Client: The target is a TfoX N-terminal domain-containing protein from Maricaulaceae: MAYDPDLVDRMEAALVALGQRPERRRMFGGIALMIGGNMSFGTSRDELHVRVGPDQYVAALAKPGAREMDLTGRVMTGWVTVDGPSDLDDEALSAWAKMTTDFVTTLPVK

The starting nanobody is: QVQLVESGGGLVQPGRSLRLSCAASGYIYSDSPRAWYRQAPGKQRELVASIILEDYINYADSVKGRFTISRDNGKNTVYLQMNSLKPEDTAVYYCNVNLEEYWGQGTQVTVSS

Modelled complex:
Amino acid sequence: MAYDPDLVDRMEAALVALGQRPERRRMFGGIALMIGGNMSFGTSRDELHVRVGPDQYVAALAKPGAREMDLTGRVMTGWVTVDGPSDLDDEALSAWAKMTTDFVTTLPVK
Amino acid sequence: QVQLVESGGGLVQPGRSLRLSCAASGYIYSDSPRAWYRQAPGKQRELVASIILEDYINYADSVKGRFTISRDNGKNTVYLQMNSLKPEDTAVYYCNVNLEEYWGQGTQVTVSS
């Protein structure tokens, strides 16, 4: 199992800048950031996994570098995978953070 | 530290059923993926069934319709109900949590006349 710790720091900072209080958790073979007990986005190896929800899904898939997430062979509608996330500039990373925050804050706090 | 303990394996005749259980002894988030893998002698370990969150369940083609994965978050336990067992199902079955991060020791399932 491997992940980029600097990327996790950047992901956390992006969520904090959006007024969230994320918690780090081991998930998906890497680190996920939780908002109110719900996964928002996480990273493992050279991938970013972003929970955007059903309403944003088509738009998220159209963004550069995004593809379907299928960790165990079944496509996870409402989630996208972004390859090479350590190369994203802060603006691009913050855009992903906003998309997942917009969805995850609609979920019941766990 | 998470430890996983499988149980419920054994020797059974074709057509019979077994129910495997995997209990975790440490904290695991309810959203962490759970899966069952199996490995027959001389073969690579293969995915049998997985459940991610409550909505994303996948099965290997060879077990669809016969096996059911489920979980009980209150007991921190994942199950595999194995119906209509065939000799081809003979393997060591491993519980997995969080996509290959945590593994159990395995439980033997042998389906033989």

Consultant: Every structure and every change in binding here is a prediction, not a measurement.

Client: Numbering sequentially along each chain, the first candidate changes binder leucine 53 to tyrosine and asparagine 58 to tryptophan in CDR2, and leucine 99 to phenylalanine in CDR3. What happens?

Consultant: The set is predicted to be deleterious. Neither design has a reliable placement on the target, so contacts cannot say why. The starting nanobody remains the current lead.

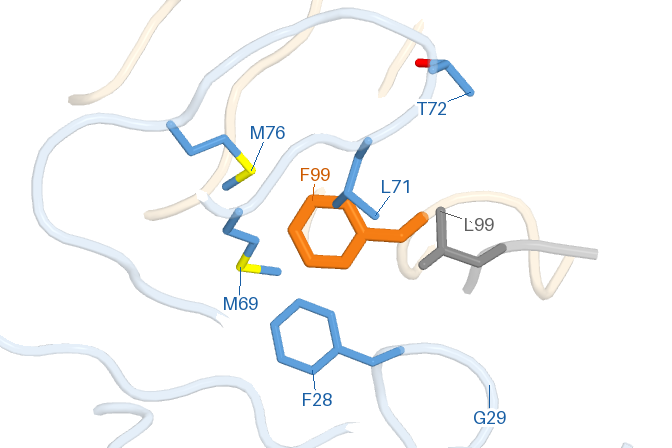
Leucine 99 to phenylalanine, with the old side chain gray, the new one orange, and target residues including Phe28, Leu71 and Met76 blue. The close-ups each come from a single predicted structure, whose polar contacts are dashed; a bond that most other predictions lack is treated as absent in the text.

Client: What about isoleucine 52 to tyrosine, in CDR2?

Consultant: This swap is also predicted to be deleterious. A larger aromatic side chain replaces a branched one, but the binding arrangement stays too uncertain to show a cause.

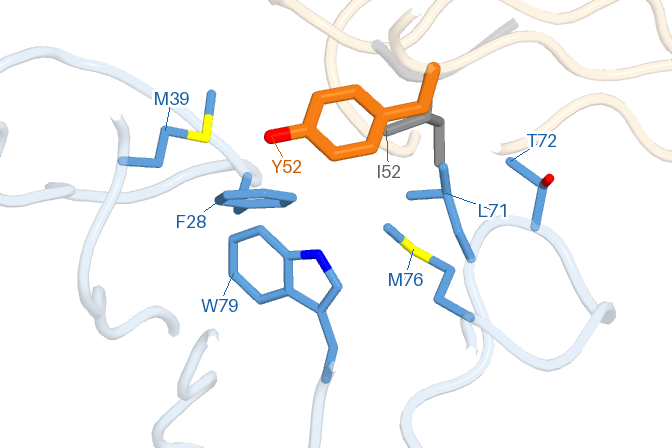
Isoleucine 52 to tyrosine, with target Met39, Met76 and Trp79.

Client: And asparagine 58 to serine?

Consultant: The prediction is neutral. The small serine rests against target Arg74, which brings no evident advantage, and the swap is not kept.

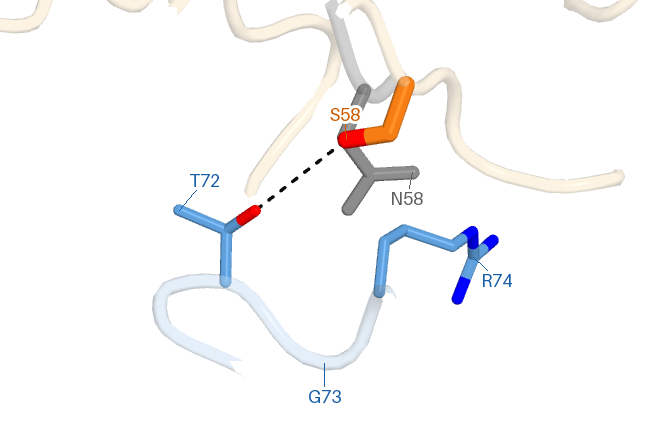
Asparagine 58 to serine, with target Thr72, Gly73 and Arg74.

Client: How does tyrosine 56 to glutamate, in CDR2, fare with leucine 99 to phenylalanine?

Consultant: Together they are predicted to be deleterious. One adds negative charge and the other bulk, but without a dependable model of the complex, neither can be blamed.

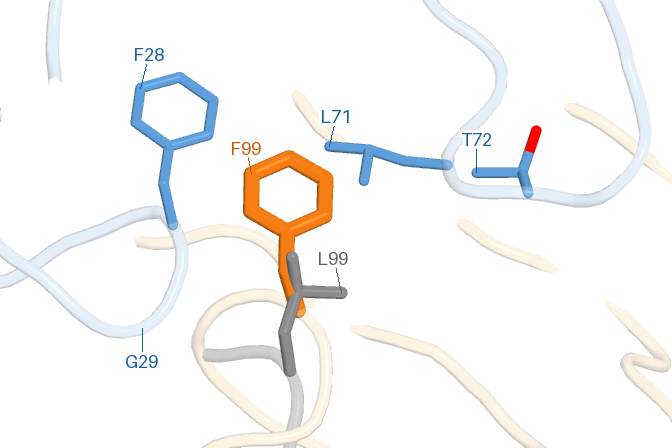
Leucine 99 to phenylalanine, with target Phe28, Leu71 and Thr72.

Client: What of serine 32 to tyrosine, in CDR1, with asparagine 58 to glutamine?

Consultant: That candidate is predicted to be neutral. Binder Tyr32 lies against target Arg26 and Met27, hydrogen-bonding to the Arg26 backbone. Binder Gln58 touches target Arg74 and hydrogen-bonds to Thr72 and the Val75 backbone. Plausible contacts need not add up to a gain, and the current lead stays.

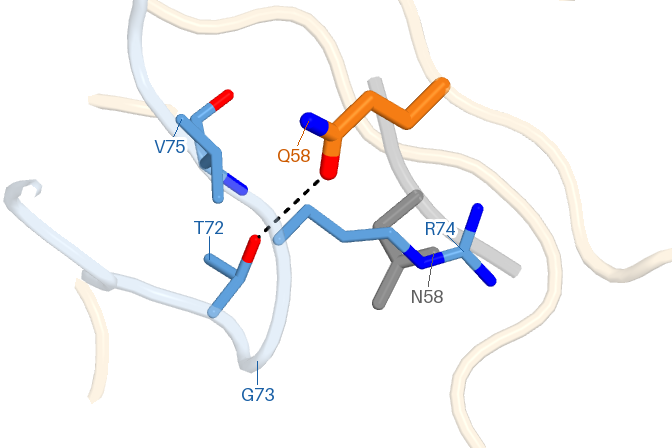
Asparagine 58 to glutamine, with target Thr72, Arg74 and Val75.

Client: Suppose we change tyrosine 29 to tryptophan, in CDR1?

Consultant: Again the predicted effect is neutral. The tryptophan leans on target Arg25. Aromatic rings often pair with arginine, but the larger ring seems to add nothing here, so it is set aside.

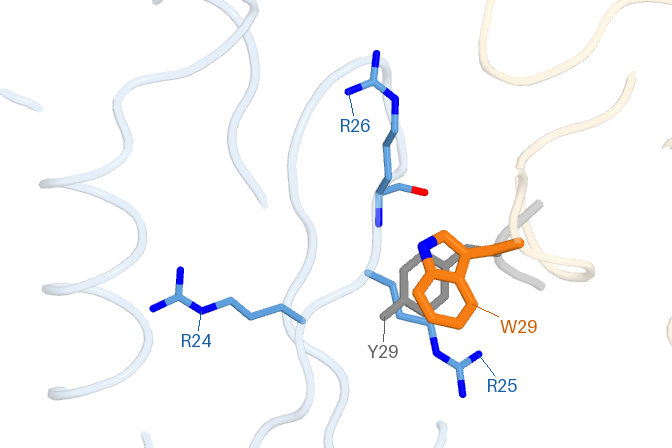
Tyrosine 29 to tryptophan, with target Arg24, Arg25 and Arg26, the old binder overlaid on the new pose.

Client: And serine 32 to tyrosine with glutamate 101 to isoleucine, in CDR3?

Consultant: This pair is predicted to be deleterious. Losing an acid might matter against an arginine-rich site, but there is no trustworthy placement to support that guess.

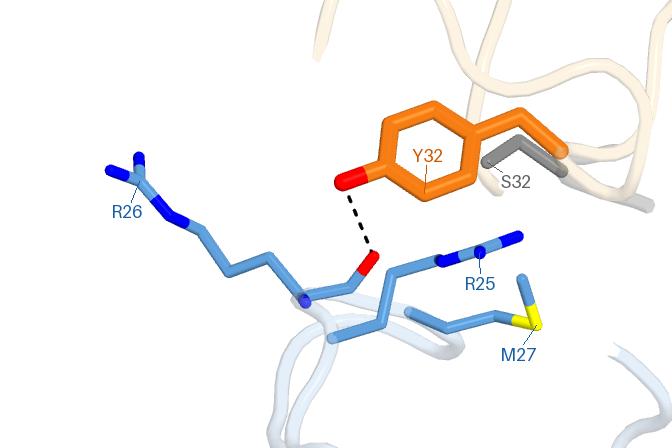
Serine 32 to tyrosine, with target Arg25, Arg26 and Met27.

Client: What about tyrosine 29 to valine, plus serine 50 to histidine and tyrosine 56 to arginine in CDR2?

Consultant: They are predicted to be deleterious. Two tyrosine rings go and a positive charge arrives, but the complex remains unresolved, and so does the reason.

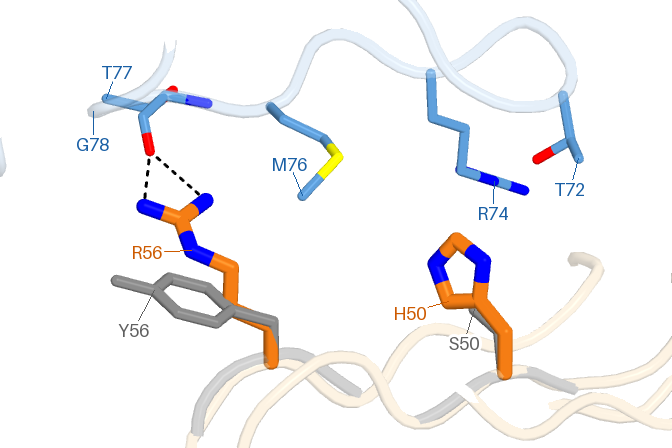
Tyrosine 56 to arginine and serine 50 to histidine, with target Thr72, Arg74 and Met76, the old binder overlaid on the new pose.

Client: How about proline 33 to alanine, in CDR1, with leucine 99 to proline?

Consultant: The prediction is deleterious. Removing or adding proline can reshape a loop, though no reliable contacts show that here. The starting nanobody is still the current lead.

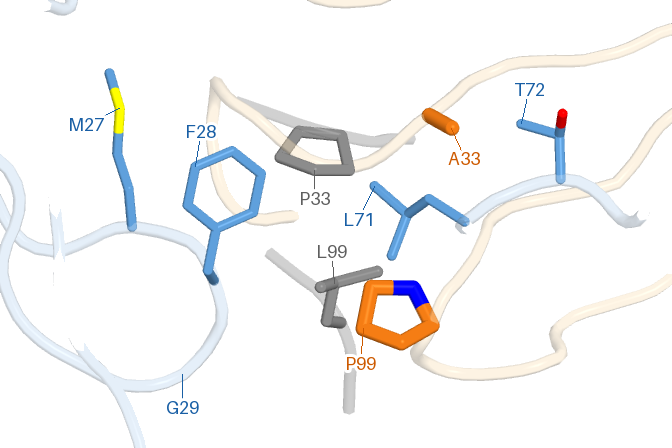
Leucine 99 to proline and proline 33 to alanine, with target Met27, Phe28 and Leu71.

Client: What comes of serine 50 to aspartate, tyrosine 56 to glutamate and asparagine 58 to tryptophan?

Consultant: This candidate is predicted to be strongly beneficial. Where the start has no clear placement, binder Asp50 now forms a salt bridge with target Arg74, and binder Trp58 lies against that same arginine. Binder Glu56 makes no consistent contact.

An acid to balance arginine's charge and a broad ring to cover its side chain plausibly suit this target loop. The swaps arrive together, however, so none earns the credit alone. All three carry forward in the current lead.

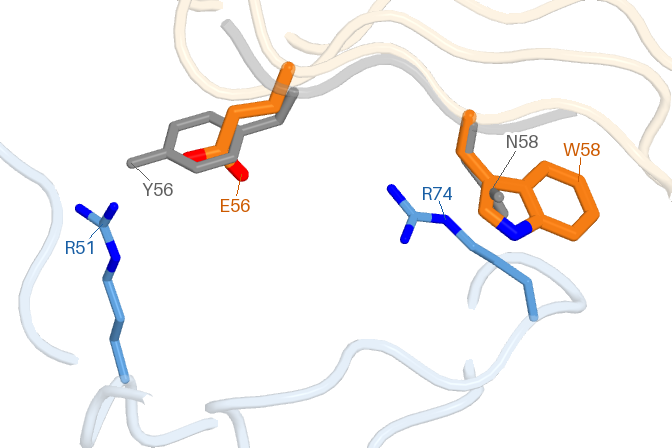
Tyrosine 56 to glutamate and asparagine 58 to tryptophan, with target Arg51 and Arg74, the old binder overlaid on the new pose.

Client: From there, what about proline 33 to threonine and aspartate 50 to glutamate?

Consultant: The pair is predicted to be deleterious. Binder Pro33 sits against target Met27 and Phe28, whereas threonine only grazes Phe28. Binder Glu50 keeps the salt bridge to target Arg74 and adds packing and a hydrogen bond with Thr72. The lost nonpolar contact may outweigh those additions, or the longer acid may fit less comfortably.

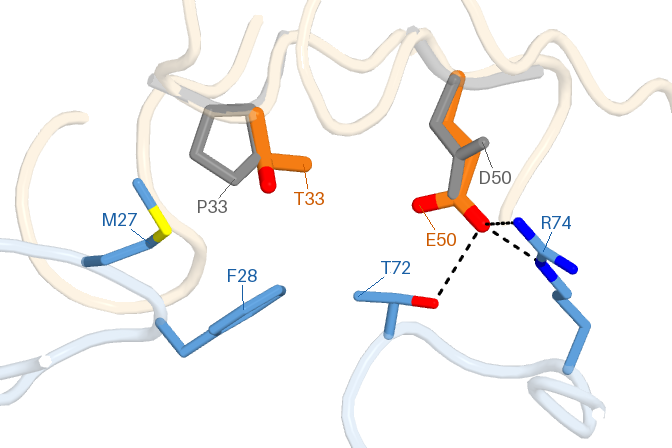
Aspartate 50 to glutamate and proline 33 to threonine, with target Met27, Phe28, Thr72 and Arg74.

Client: And aspartate 31 to tyrosine, in CDR1, with aspartate 50 to glutamate?

Consultant: That is predicted to be strongly deleterious. In the current lead, binder Asp31 and Asp50 form salt bridges with target Arg25 and Arg74 respectively, while this candidate has no convincing placement. Since glutamate can reach Arg74 in the previous candidate, losing the CDR1 acid is a reasonable suspect, though it is not tested alone.

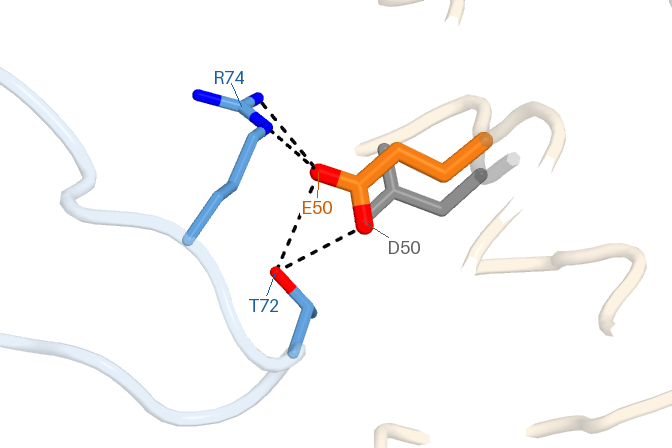
Aspartate 50 to glutamate, with target Thr72 and Arg74.

Client: What happens with aspartate 50 to tryptophan, isoleucine 52 to valine and, in CDR3, asparagine 98 to glutamate?

Consultant: A strongly deleterious effect is predicted, and the binding arrangement becomes uncertain. Tryptophan cannot replace the salt bridge to target Arg74. Before the swaps, binder Ile52 only brushes target Arg74 and Met76, while binder Asn98 touches target Met27 and hydrogen-bonds to the backbone of Arg26 and Phe28. The candidate may therefore disturb two anchoring points at once.

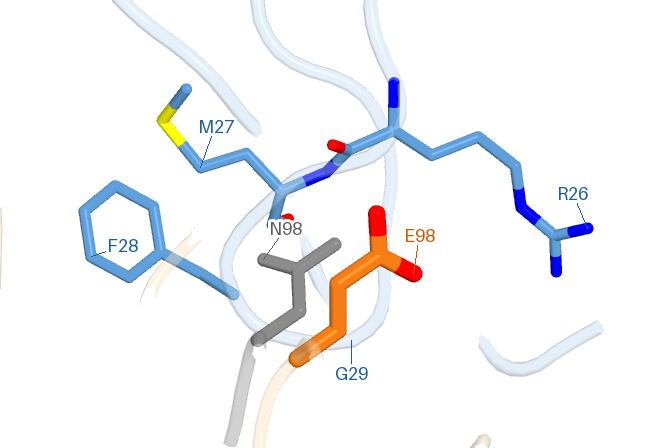
Asparagine 98 to glutamate, with target Arg26, Met27 and Phe28.

Client: How about tyrosine 29 to methionine, aspartate 31 to tyrosine and aspartate 50 to glutamate?

Consultant: These too are predicted to be strongly deleterious, with no dependable placement. In the current lead, target Arg25 meets both the ring of binder Tyr29 and the charge of binder Asp31. Removing both may be costly, although the other two swaps fare badly even without the methionine. The current lead is unchanged.

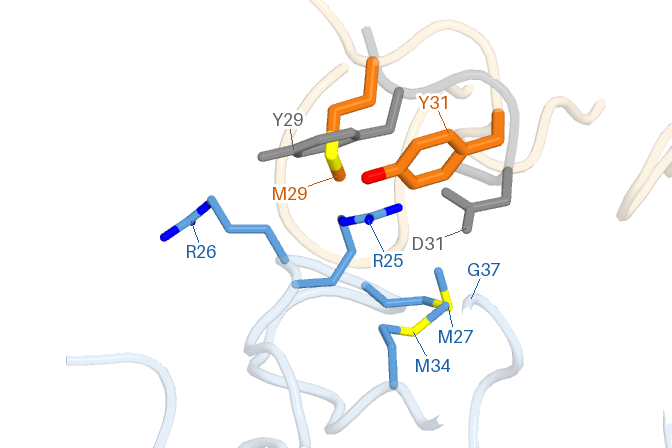
Aspartate 31 to tyrosine and tyrosine 29 to methionine, with target Arg25, Met34 and Gly37, the candidate overlaid on the earlier design's pose.

Client: What does leucine 53 to tyrosine do by itself?

Consultant: It is predicted to be strongly beneficial. The leucine contacts target Arg51 and Trp79. Tyrosine stays against Arg51, reaches Met39 and hydrogen-bonds to Trp79, so a longer ring with a polar tip seems to suit these target strands.

Other contacts shift too. Binder Asp31 moves its salt bridge from target Arg25 to Lys110, binder Ile52 settles against target Met76, and binder Asn98 gains a backbone-to-backbone hydrogen bond with target Phe28. Packing is lost between binder Pro33 and target Phe28, and between binder Leu99 and target Leu71. The gain belongs to this swap, perhaps partly through that rearrangement, and it joins the current lead.

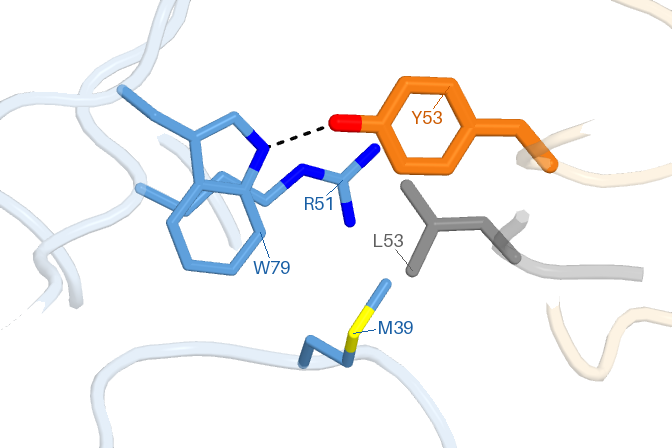
Leucine 53 to tyrosine, with target Met39, Arg51 and Trp79.

Client: And leucine 99 to phenylalanine with glutamate 100 to isoleucine, both in CDR3?

Consultant: The pair is predicted to be beneficial, and both are kept. Like the leucine, binder Phe99 contacts target Met27, Phe28 and Thr72 and shares a backbone hydrogen bond with Phe28, but it trades Met39 for Met76 and Trp79. Binder Ile100 retains the glutamate's contact with target Leu71 and adds Phe28. Elsewhere, binder Tyr27 gains packing and a hydrogen bond with target Arg25, binder Tyr29 gains a hydrogen bond to target Glu23, and binder Tyr53 loses its hydrogen bond to target Trp79.

More nonpolar surface probably suits this hydrophobic patch, though neither swap is isolated. Phe99 also appears in two earlier candidates predicted to be deleterious, so its value may depend on its surroundings.

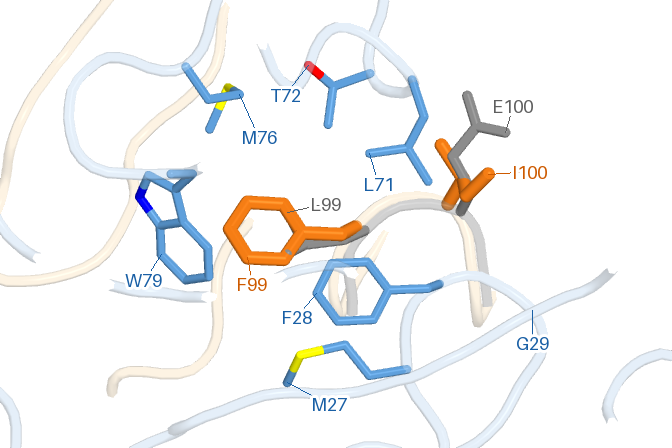
Leucine 99 to phenylalanine and glutamate 100 to isoleucine, with target Phe28, Leu71, Met76 and Trp79.

Client: Which design comes out best overall?

Consultant: That last candidate, which has a confidently modelled interface and is predicted to bind far better than the start. It carries Asp50, Tyr53, Glu56, Trp58, Phe99 and Ile100: QVQLVESGGGLVQPGRSLRLSCAASGYIYSDSPRAWYRQAPGKQRELVADIIYEDEIWYADSVKGRFTISRDNGKNTVYLQMNSLKPEDTAVYYCNVNFIEYWGQGTQVTVSS

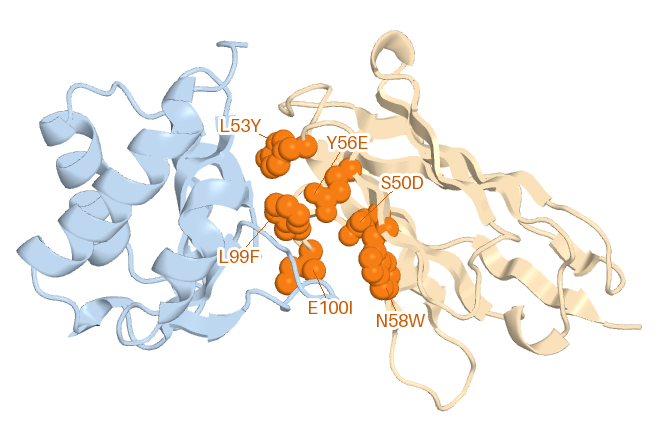
The final complex, with the target pale blue, the binder pale orange and side chains that differ from the start as orange spheres.

Client: So what does this target want from a binder?

Consultant: The predictions favor acids and aromatic rings around its basic residues. Target Arg74 takes salt bridges from binder Asp50 and, in the final model, Glu56, with binder Trp58 and framework Leu47 alongside. Binder Tyr27 and Tyr29 engage target Arg25, while binder Asp31 and Glu101 pair with target Lys110 and Arg26 respectively.

They also favor hydrophobic side chains at binder positions 52, 99 and 100, covering target Met27, Phe28, Leu71 and Met76, and tyrosine at 53 against target Met39, Arg51 and Trp79. Binder Asn98 and framework Tyr37 supply hydrogen bonds to the target's backbone.

They disfavor removing the binder's acids at 31, 50 or 101, lengthening Asp50, or replacing Pro33 or Asn98, although each of those warnings comes from combined swaps. Tyrosine at 52 is disfavored on its own, at least in the starting nanobody.